The target was a methyltransferase domain-containing protein from the Parcubacteria group.

Target sequence: MYPKQIWEELRLEVGENNTIFDIAAGYGHAANFLHPSNAYYGIDINKHFVSYGCKKGGNLELKNIFDPAAYRPSDIFLAIDIVHHLSAEKSKELFNLVFQHAKKKVIIIDPAFVSIARKCGPLGAFLGWLFRVLDNDGFTTIDRWMSEREYRDLFQSRFGSVYGKDFEVTPQKIIGYHFVVFNRKAETLSET

Starting minibinder sequence: SRRELRISELLVNQFDAVFDKIERRLIEIEERIEEAERELRAGGDRGALERRIRRLQREARRLIALARFLMRLFRRELRRFRRLERAEAQ

Predicted complex (target, then binder):
Amino acid sequence: MYPKQIWEELRLEVGENNTIFDIAAGYGHAANFLHPSNAYYGIDINKHFVSYGCKKGGNLELKNIFDPAAYRPSDIFLAIDIVHHLSAEKSKELFNLVFQHAKKKVIIIDPAFVSIARKCGPLGAFLGWLFRVLDNDGFTTIDRWMSEREYRDLFQSRFGSVYGKDFEVTPQKIIGYHFVVFNRKAETLSET
Amino acid sequence: SRRELRISELLVNQFDAVFDKIERRLIEIEERIEEAERELRAGGDRGALERRIRRLQREARRLIALARFLMRLFRRELRRFRRLERAEAQ
């Protein structure tokens, strides 16, 4: 379970009365922290997570996040705990699909603490090692632990030129995590 | 100190992330055991399926034991974090 601060910030950023599309949703845990007025829908490729989540009443389907046919317009897209599994090329492919379908907002959350774990002493190094071992769930063979600068490069310098006209990027400061919010610009309200 | 508070906060957050991964792994194991049990009822290879279930059960027990150990360390670190937080609020 991610720290309470992550879920509190997610709830604030999602707000109320939105349609939610959760990419790589796992068993749909994020839905438990959202205001109930939101219409939650999630997809994941892991049949075991989807089966479990649906048994608990979650609105989930077994689908590939890289399949364009899996996507539908929604107010807010969530990408939680997935980007560190993807190559730079696959991340661009994912973002192209997500940003084409997001009507209001995209929220990306990913662990950052592995890059700073050794600064927290031996316990931190141990926990970072454990996280890497446990994160090998068979979904992907690529684990990338990006610095804050690398994350900014991914979203601002490489994708911002394509989507920067339509979206404003706001990283949130939560210790140990990348928490990045993309808000669609009100184009008609961009005057002074 | 403020540096000690920041390091303690990072450690608490790292524990939470590790617990999340353990929970996800346990859910996957539970589902795989159920799948193997369905195959047994459907007349699958009894020996192979029973061995698979036993392996999955052992892995689950190891993960539960790890979580219990980490919970003890987490409770100590959480108490330390709260102490440091109070000290910095004065």

All structures and binding effects described here were computed, and none was measured in an experiment.

The first variant changed the binder's isoleucine 7 to phenylalanine and leucine 73 to arginine, and it ranked far lower than the starting design. Ile7, on the first helix, had rested against target Cys120, whereas the larger ring met target Lys119. Arg73, on the second helix, gave up a faint contact with target Leu123. Binder Leu10 also lost target Cys120 and Ile175, suggesting disturbed hydrophobic packing. The starting design remained the parent sequence.

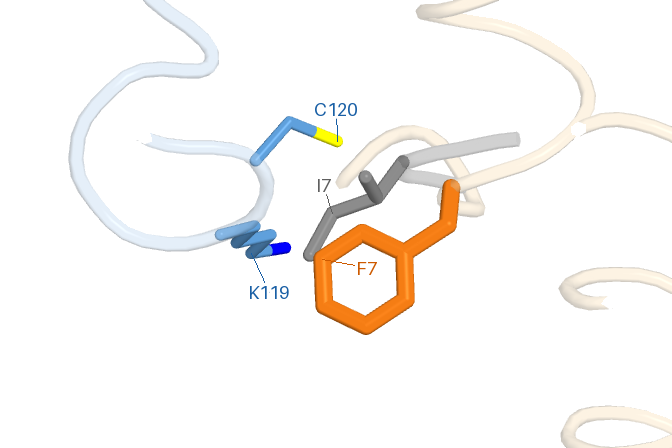
Isoleucine 7 to phenylalanine, with the old side chain in gray, the new one in orange, and target Lys119 and Cys120 in blue. In every panel, a dashed line is a polar contact in that particular model; the text counts only contacts that most of the models share.

Changing leucine 10 to valine, glutamate 28 to aspartate and glutamate 35 to isoleucine was predicted to diminish binding greatly. Leu10 had spanned target Ile116, Cys120 and Ile175, but the shorter valine reached only Ile116. Asp28 lacked the hydrogen bond to target Asn46, and Ile35 could not keep the salt bridge to target Lys47. Any of these losses could have contributed.

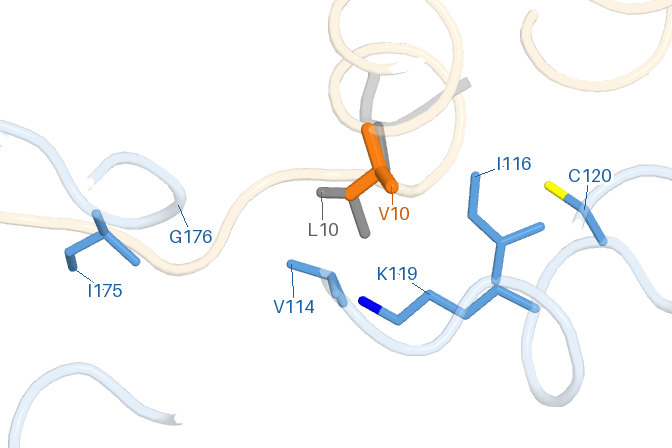
Leucine 10 to valine, near target Ile116, Cys120 and Ile175.

A variant with leucine 11 to isoleucine, aspartate 20 to serine and isoleucine 27 to valine came out behind in the prediction. Ile11 kept target Leu123 but lost Cys120, as did binder Ile7. Ser20 and Val27 retained their predecessors' partners. Branching closer to the backbone may suit position 11 poorly, although that change was not tested alone.

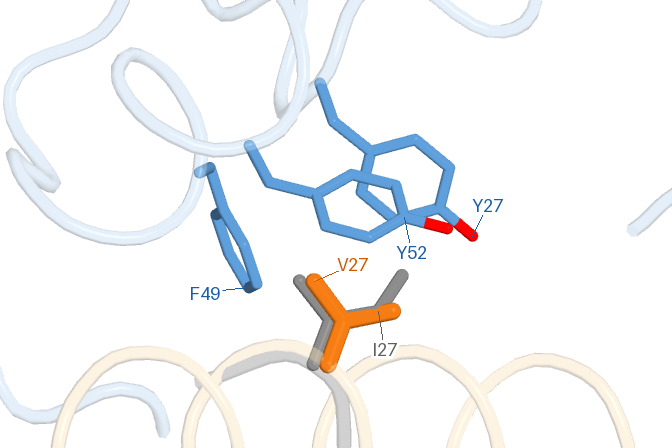
Isoleucine 27 to valine, beside target Tyr27, Phe49 and Tyr52.

The combination of glutamate 30 to glutamine, glutamate 34 to serine and leucine 66 to glutamine was disfavored by the calculation. Position 30 only grazed target Tyr52 either way. Ser34 gave up the salt bridge to target Lys55, while polar Gln66 and its binder neighbor Leu70 both lost target Leu130. The cost could have been electrostatic, hydrophobic or both.

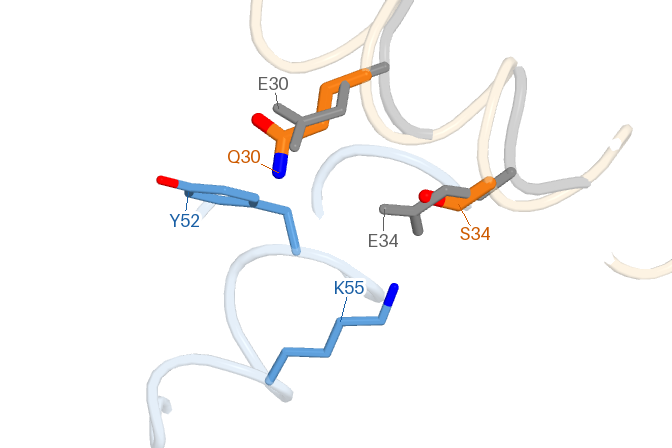
Glutamate 34 to serine and glutamate 30 to glutamine, with target Tyr52 and Lys55.

With alanine 17 to valine, valine 18 to isoleucine and glutamate 31 to leucine, predicted binding was essentially unchanged. Val17 kept target Phe131 and exchanged Phe113 for Tyr2 and Tyr177. Ile18 kept target Leu130 and traded Leu127 and Phe131 for Leu134. Leu31 stayed against target His48 and Tyr52 without the glutamate's polar links to Ser51 and Lys55. Gains and losses may have balanced, and the parent sequence was retained.

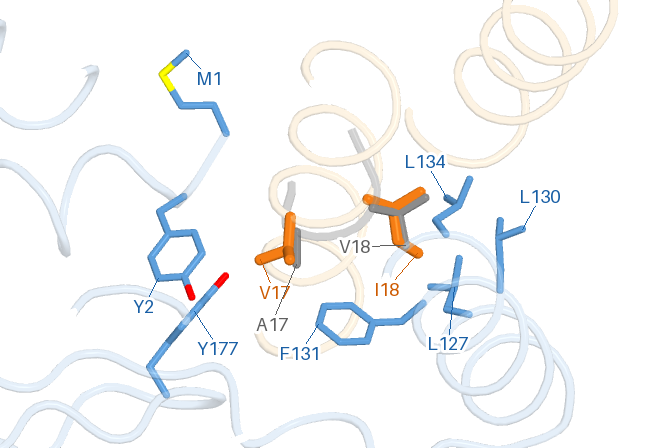
Valine 18 to isoleucine and alanine 17 to valine, among target Tyr2, Leu127, Leu130, Phe131, Leu134 and Tyr177.

Next came isoleucine 27 to valine with glutamate 77 to methionine, which ranked lower. Val27 still lay against target Tyr27 and Tyr52, and Met77 lost only a glancing contact with target Leu123. Elsewhere, binder Arg6 and Asn13 parted from target Ile175 and Pro3, respectively. Contacts at the changed positions did little to explain the result.

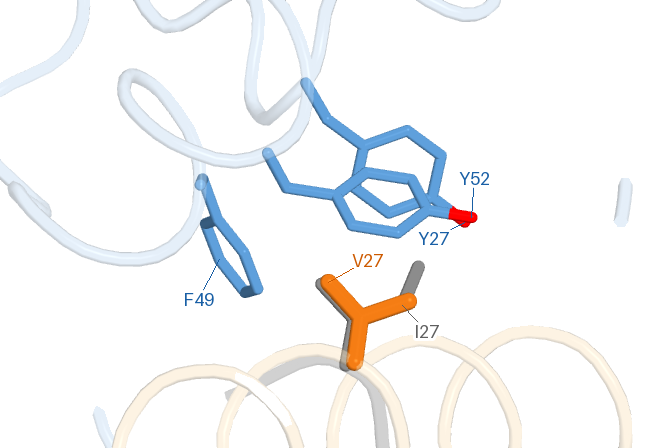
Isoleucine 27 to valine, with the rings of target Tyr27, Phe49 and Tyr52.

After changing isoleucine 7 to proline, glutamate 9 to histidine and glutamate 28 to valine, predicted binding was weaker. Pro7 scarcely reached target Cys120, and His9 lost target Ile175. Val28 exchanged the hydrogen bond to target Asn46 for contact with Phe49. Proline lacks the backbone hydrogen used in helical hydrogen bonding, making it a plausible but unproven cause.

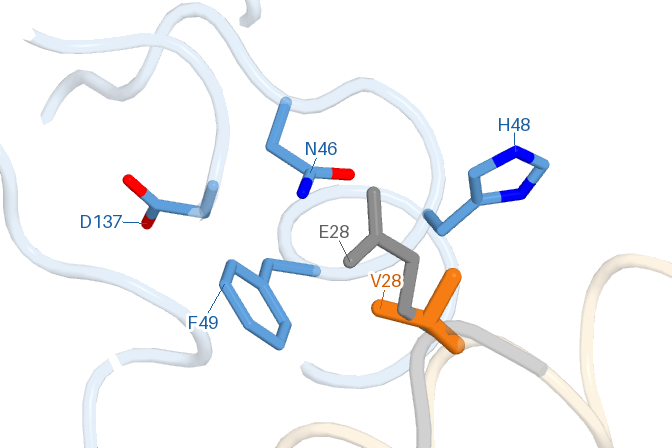
Glutamate 28 to valine, near target Asn46, His48 and Phe49.

Pairing glutamine 14 to methionine with lysine 21 to arginine put the variant far behind in the prediction. In the parent sequence, Gln14 touched target Phe113 and Leu127, and Lys21 formed salt bridges with target Asp81 and Asp135. The variant could not be placed reliably on the target, so there were no new contacts to explain the drop or implicate either change.

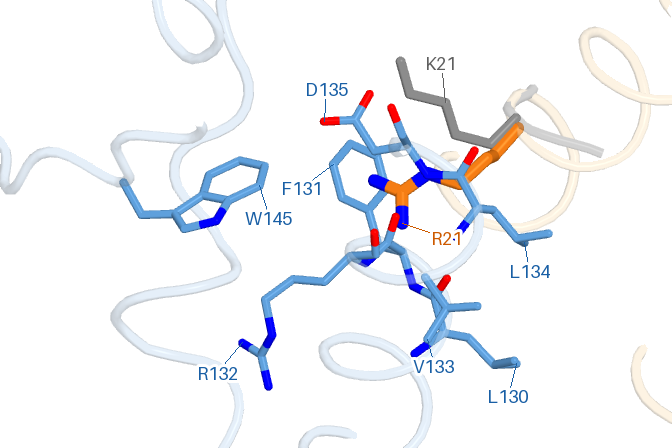
Lysine 21 to arginine, with the variant overlaid on the parent sequence's pose near target Phe131, Leu134 and Asp135.

Together, phenylalanine 15 to leucine, aspartate 20 to glutamate and glutamate 35 to arginine were predicted to diminish binding. Leu15 held target Leu127 but no longer reached Leu123, while Glu20 preserved the contacts with target Met1. Arg35 replaced the salt bridge to target Lys47 with a nearby like charge. Both repulsion and reduced hydrophobic coverage were reasonable explanations.

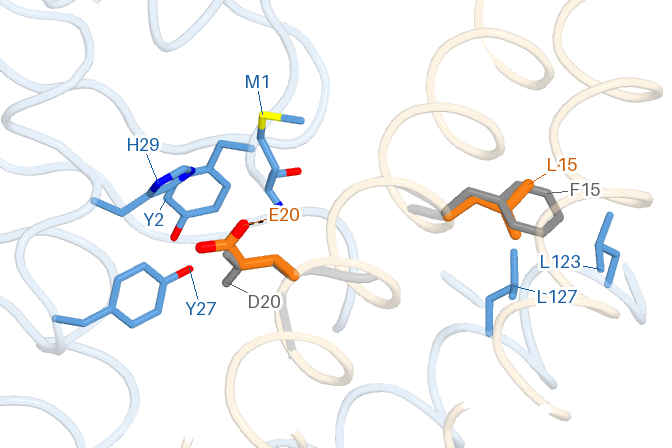
Aspartate 20 to glutamate and phenylalanine 15 to leucine, with target Met1, Tyr27, Leu123 and Leu127.

A variant carrying aspartate 16 to tyrosine, alanine 17 to glycine and leucine 70 to phenylalanine ranked about level with the parent sequence. Tyr16 traded a backbone hydrogen bond with target Met1 for contact with Tyr2 and Pro3. Phe70 extended from target Leu130 to Phe126 and Leu127, but Gly17 hardly met target Phe113 and Phe131. The added rings may have offset the missing methyl group. None of these changes was kept.

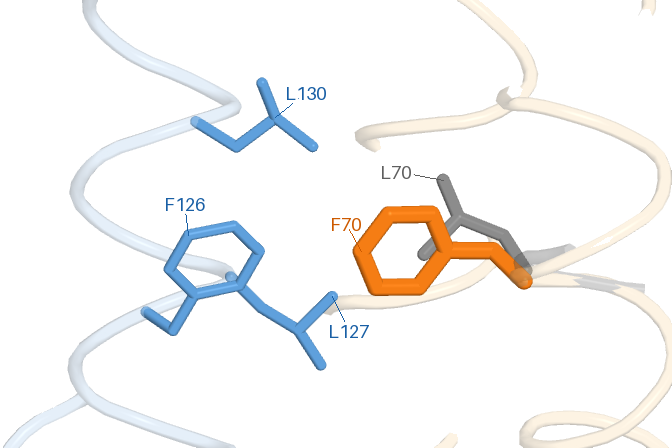
Leucine 70 to phenylalanine, beside target Phe126, Leu127 and Leu130.

Arginine 6 to asparagine, aspartate 16 to alanine and isoleucine 27 to valine were jointly disfavored by the calculation. The short Asn6 lost target Ile175, Ala16 met target Pro3 in place of Met1, and Val27 added target Phe49. Binder Leu10 and Leu11 both lost target Cys120, so looser packing near the start of the helix may have outweighed the gains.

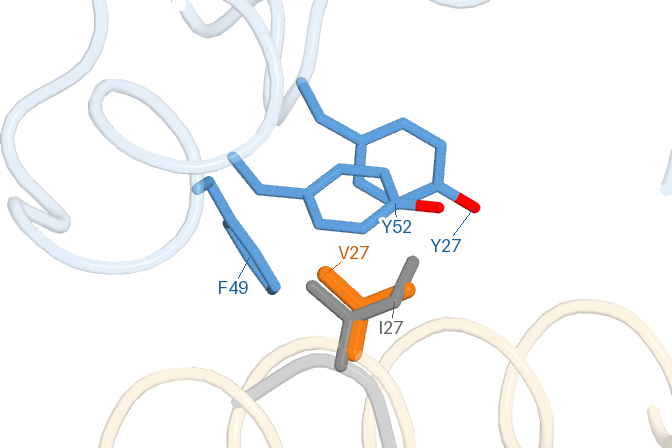
Isoleucine 27 to valine, shown among target Tyr27, Phe49 and Tyr52.

Changing leucine 11 to valine, aspartate 20 to valine and glutamate 34 to tryptophan gave weaker predicted binding. Val11 lost target Cys120, just as isoleucine had at that position. Val20 no longer hydrogen-bonded to the backbone of target Met1, and Trp34 lay against target Lys55 without pairing with its charge. Each change removed an interaction, so the cause remained ambiguous.

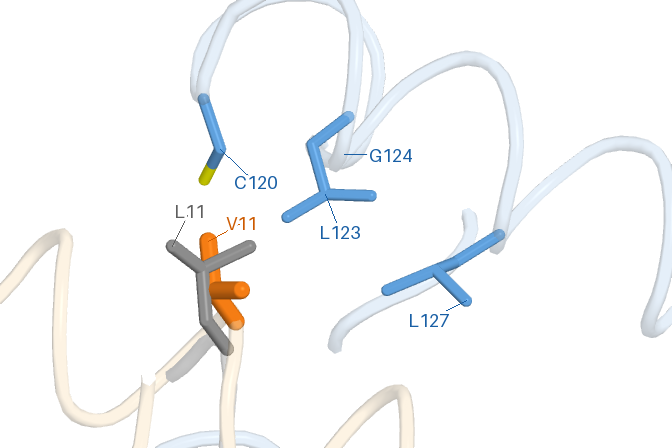
Leucine 11 to valine, near target Cys120, Leu123 and Leu127.

The variant with isoleucine 27 to valine and arginine 32 to glutamine ranked lower. Val27 kept target Tyr27 and Tyr52, and Gln32 kept target His48, so the local contacts offered no explanation. Farther away, binder Leu10 and Leu11 again lost target Cys120. Every variant containing Val27 had fallen behind, hinting that isoleucine's extra carbon mattered, though other changes always accompanied it.

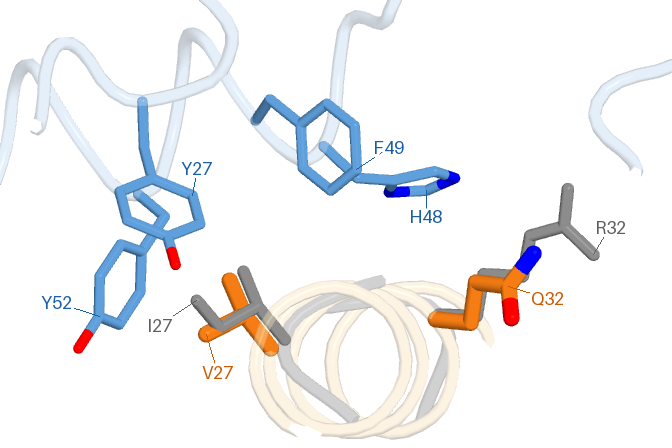
Isoleucine 27 to valine and arginine 32 to glutamine, with target Tyr27, His48, Phe49 and Tyr52.

Changing glutamate 9 to histidine, lysine 21 to arginine and glutamate 23 to lysine was predicted to boost binding. His9 maintained contact with target Ile175. Arg21 preserved the salt bridges to target Asp81 and Asp135 while lying against Phe131 and Leu134. Lys23 settled against target Tyr27, which the glutamate had only brushed. Lysine's long hydrocarbon stem may suit that ring, but its contribution was not isolated. All three changes entered the parent sequence.

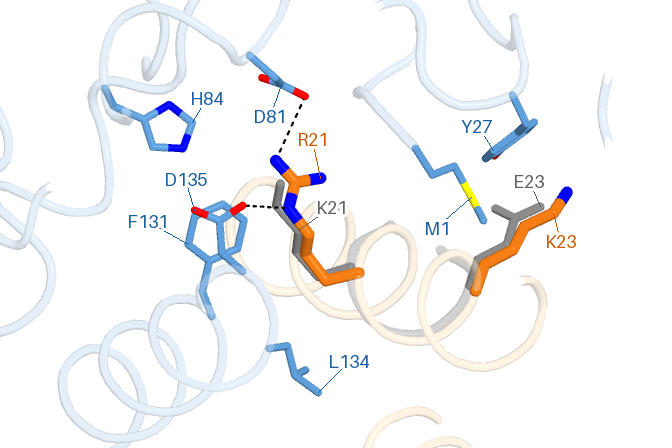
Lysine 21 to arginine and glutamate 23 to lysine, with target Tyr27, Asp81, Phe131, Leu134 and Asp135.

Glutamate 31 to glycine together with alanine 67 to arginine came out ahead of this new parent sequence in the prediction. Gly31 surrendered the contacts with target Ser51, Tyr52 and Lys55 and only skimmed His48, while position 67 had no stable target partner before or after. Binder Asp20 gained a hydrogen bond to target Tyr27, and binder Glu35 reached target His48. Removing the side chain may have let other residues settle, but the contacts gave no clear answer. Both changes were carried forward.

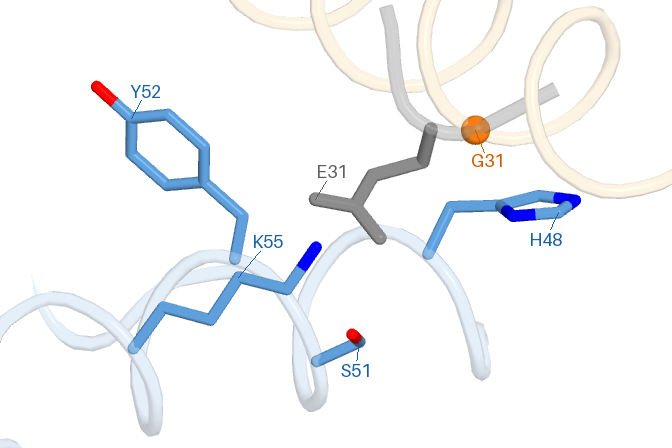
Glutamate 31 to glycine, near target His48, Ser51, Tyr52 and Lys55.

With arginine 21 to glutamine, leucine 78 to asparagine and phenylalanine 81 to glutamate, predicted binding was weaker. Gln21 kept its packing and hydrogen-bonded to target Asp135, but a neutral amide could not form the salt bridges to target Asp81 and Asp135. Binder positions 78 and 81 made no lasting target contact in either design. The lost charge was therefore the likeliest cause, although effects on the binder's own fold were possible. The parent sequence stayed as it was.

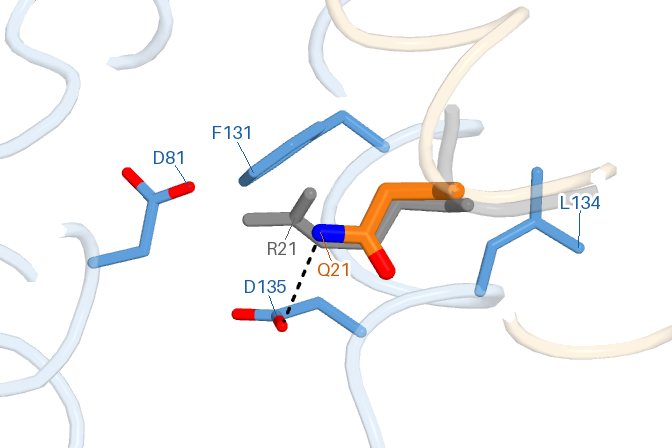
Arginine 21 to glutamine, beside target Asp81, Phe131, Leu134 and Asp135.

Combining glutamine 14 to methionine with glutamate 28 to valine was favored by the calculation. Met14 kept target Phe113 and Leu127 and added Ala117 and Cys120, a nonpolar setting that plausibly suited its flexible, hydrophobic side chain. Val28 gave up the hydrogen bond to target Asn46 but touched His48 as well as Phe49. Binder Asp16 also gained a salt bridge to target Lys4. Both changes were kept, though each had appeared earlier in a variant that ranked lower.

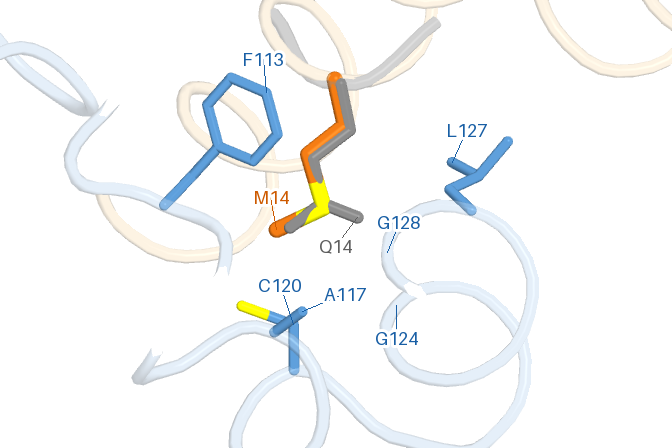
Glutamine 14 to methionine, among target Phe113, Ala117, Cys120 and Leu127.

That variant was the best overall, ranking far higher than the start with a confidently predicted interface. It carried His9, Met14, Arg21, Lys23, Val28, Gly31 and Arg67.

Final sequence: SRRELRISHLLVNMFDAVFDRIKRRLIVIEGRIEEAERELRAGGDRGALERRIRRLQREARRLIALRRFLMRLFRRELRRFRRLERAEAQ

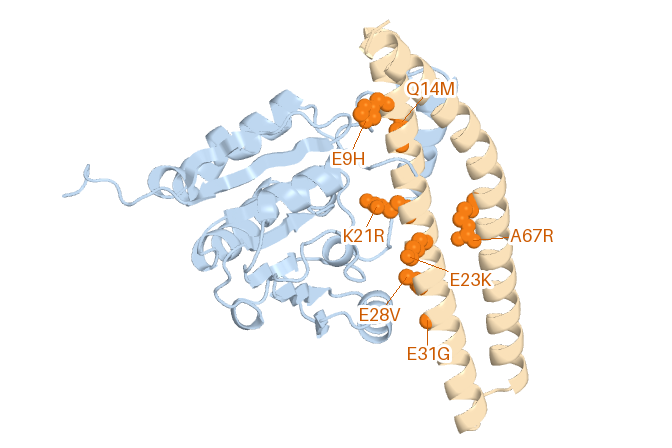
The whole final complex, with the target in pale blue, the binder in pale orange and side chains that differ from the start as orange spheres.

Taken together, the predictions favored a long first helix presenting nonpolar side chains to the target's hydrophobic surface between Phe113 and Leu134. Binder Ile7, Leu10, Leu11 and Met14 gathered around target Cys120. Binder Phe15, Ala17, Val18 and Ile22 continued that face, supported by Leu66 and Leu70 from the second helix. Positions 17, 18 and 70 appeared to tolerate changes in size.

Farther along, the calculation favored a positive side chain at binder position 21, facing target Asp81 and Asp135, and glutamates at 34 and 35, facing target Lys55 and Lys47. Between them, binder Lys23, Ile27 and Val28 offered hydrocarbon surface to target Tyr27, His48, Phe49 and Tyr52. The polar contacts at binder position 31 proved dispensable in the models.

The disfavored variants suggested avoiding proline or a bulky ring at binder position 7, smaller or differently branched side chains at 10, 11, 15 and 27, a polar residue at 66, and loss of the complementary charges at 21, 34 and 35. These preferences were all inferred from grouped changes, and context mattered: Met14 and Arg21 ranked far lower as a pair in the starting design, yet both belonged to the design the predictions favored most.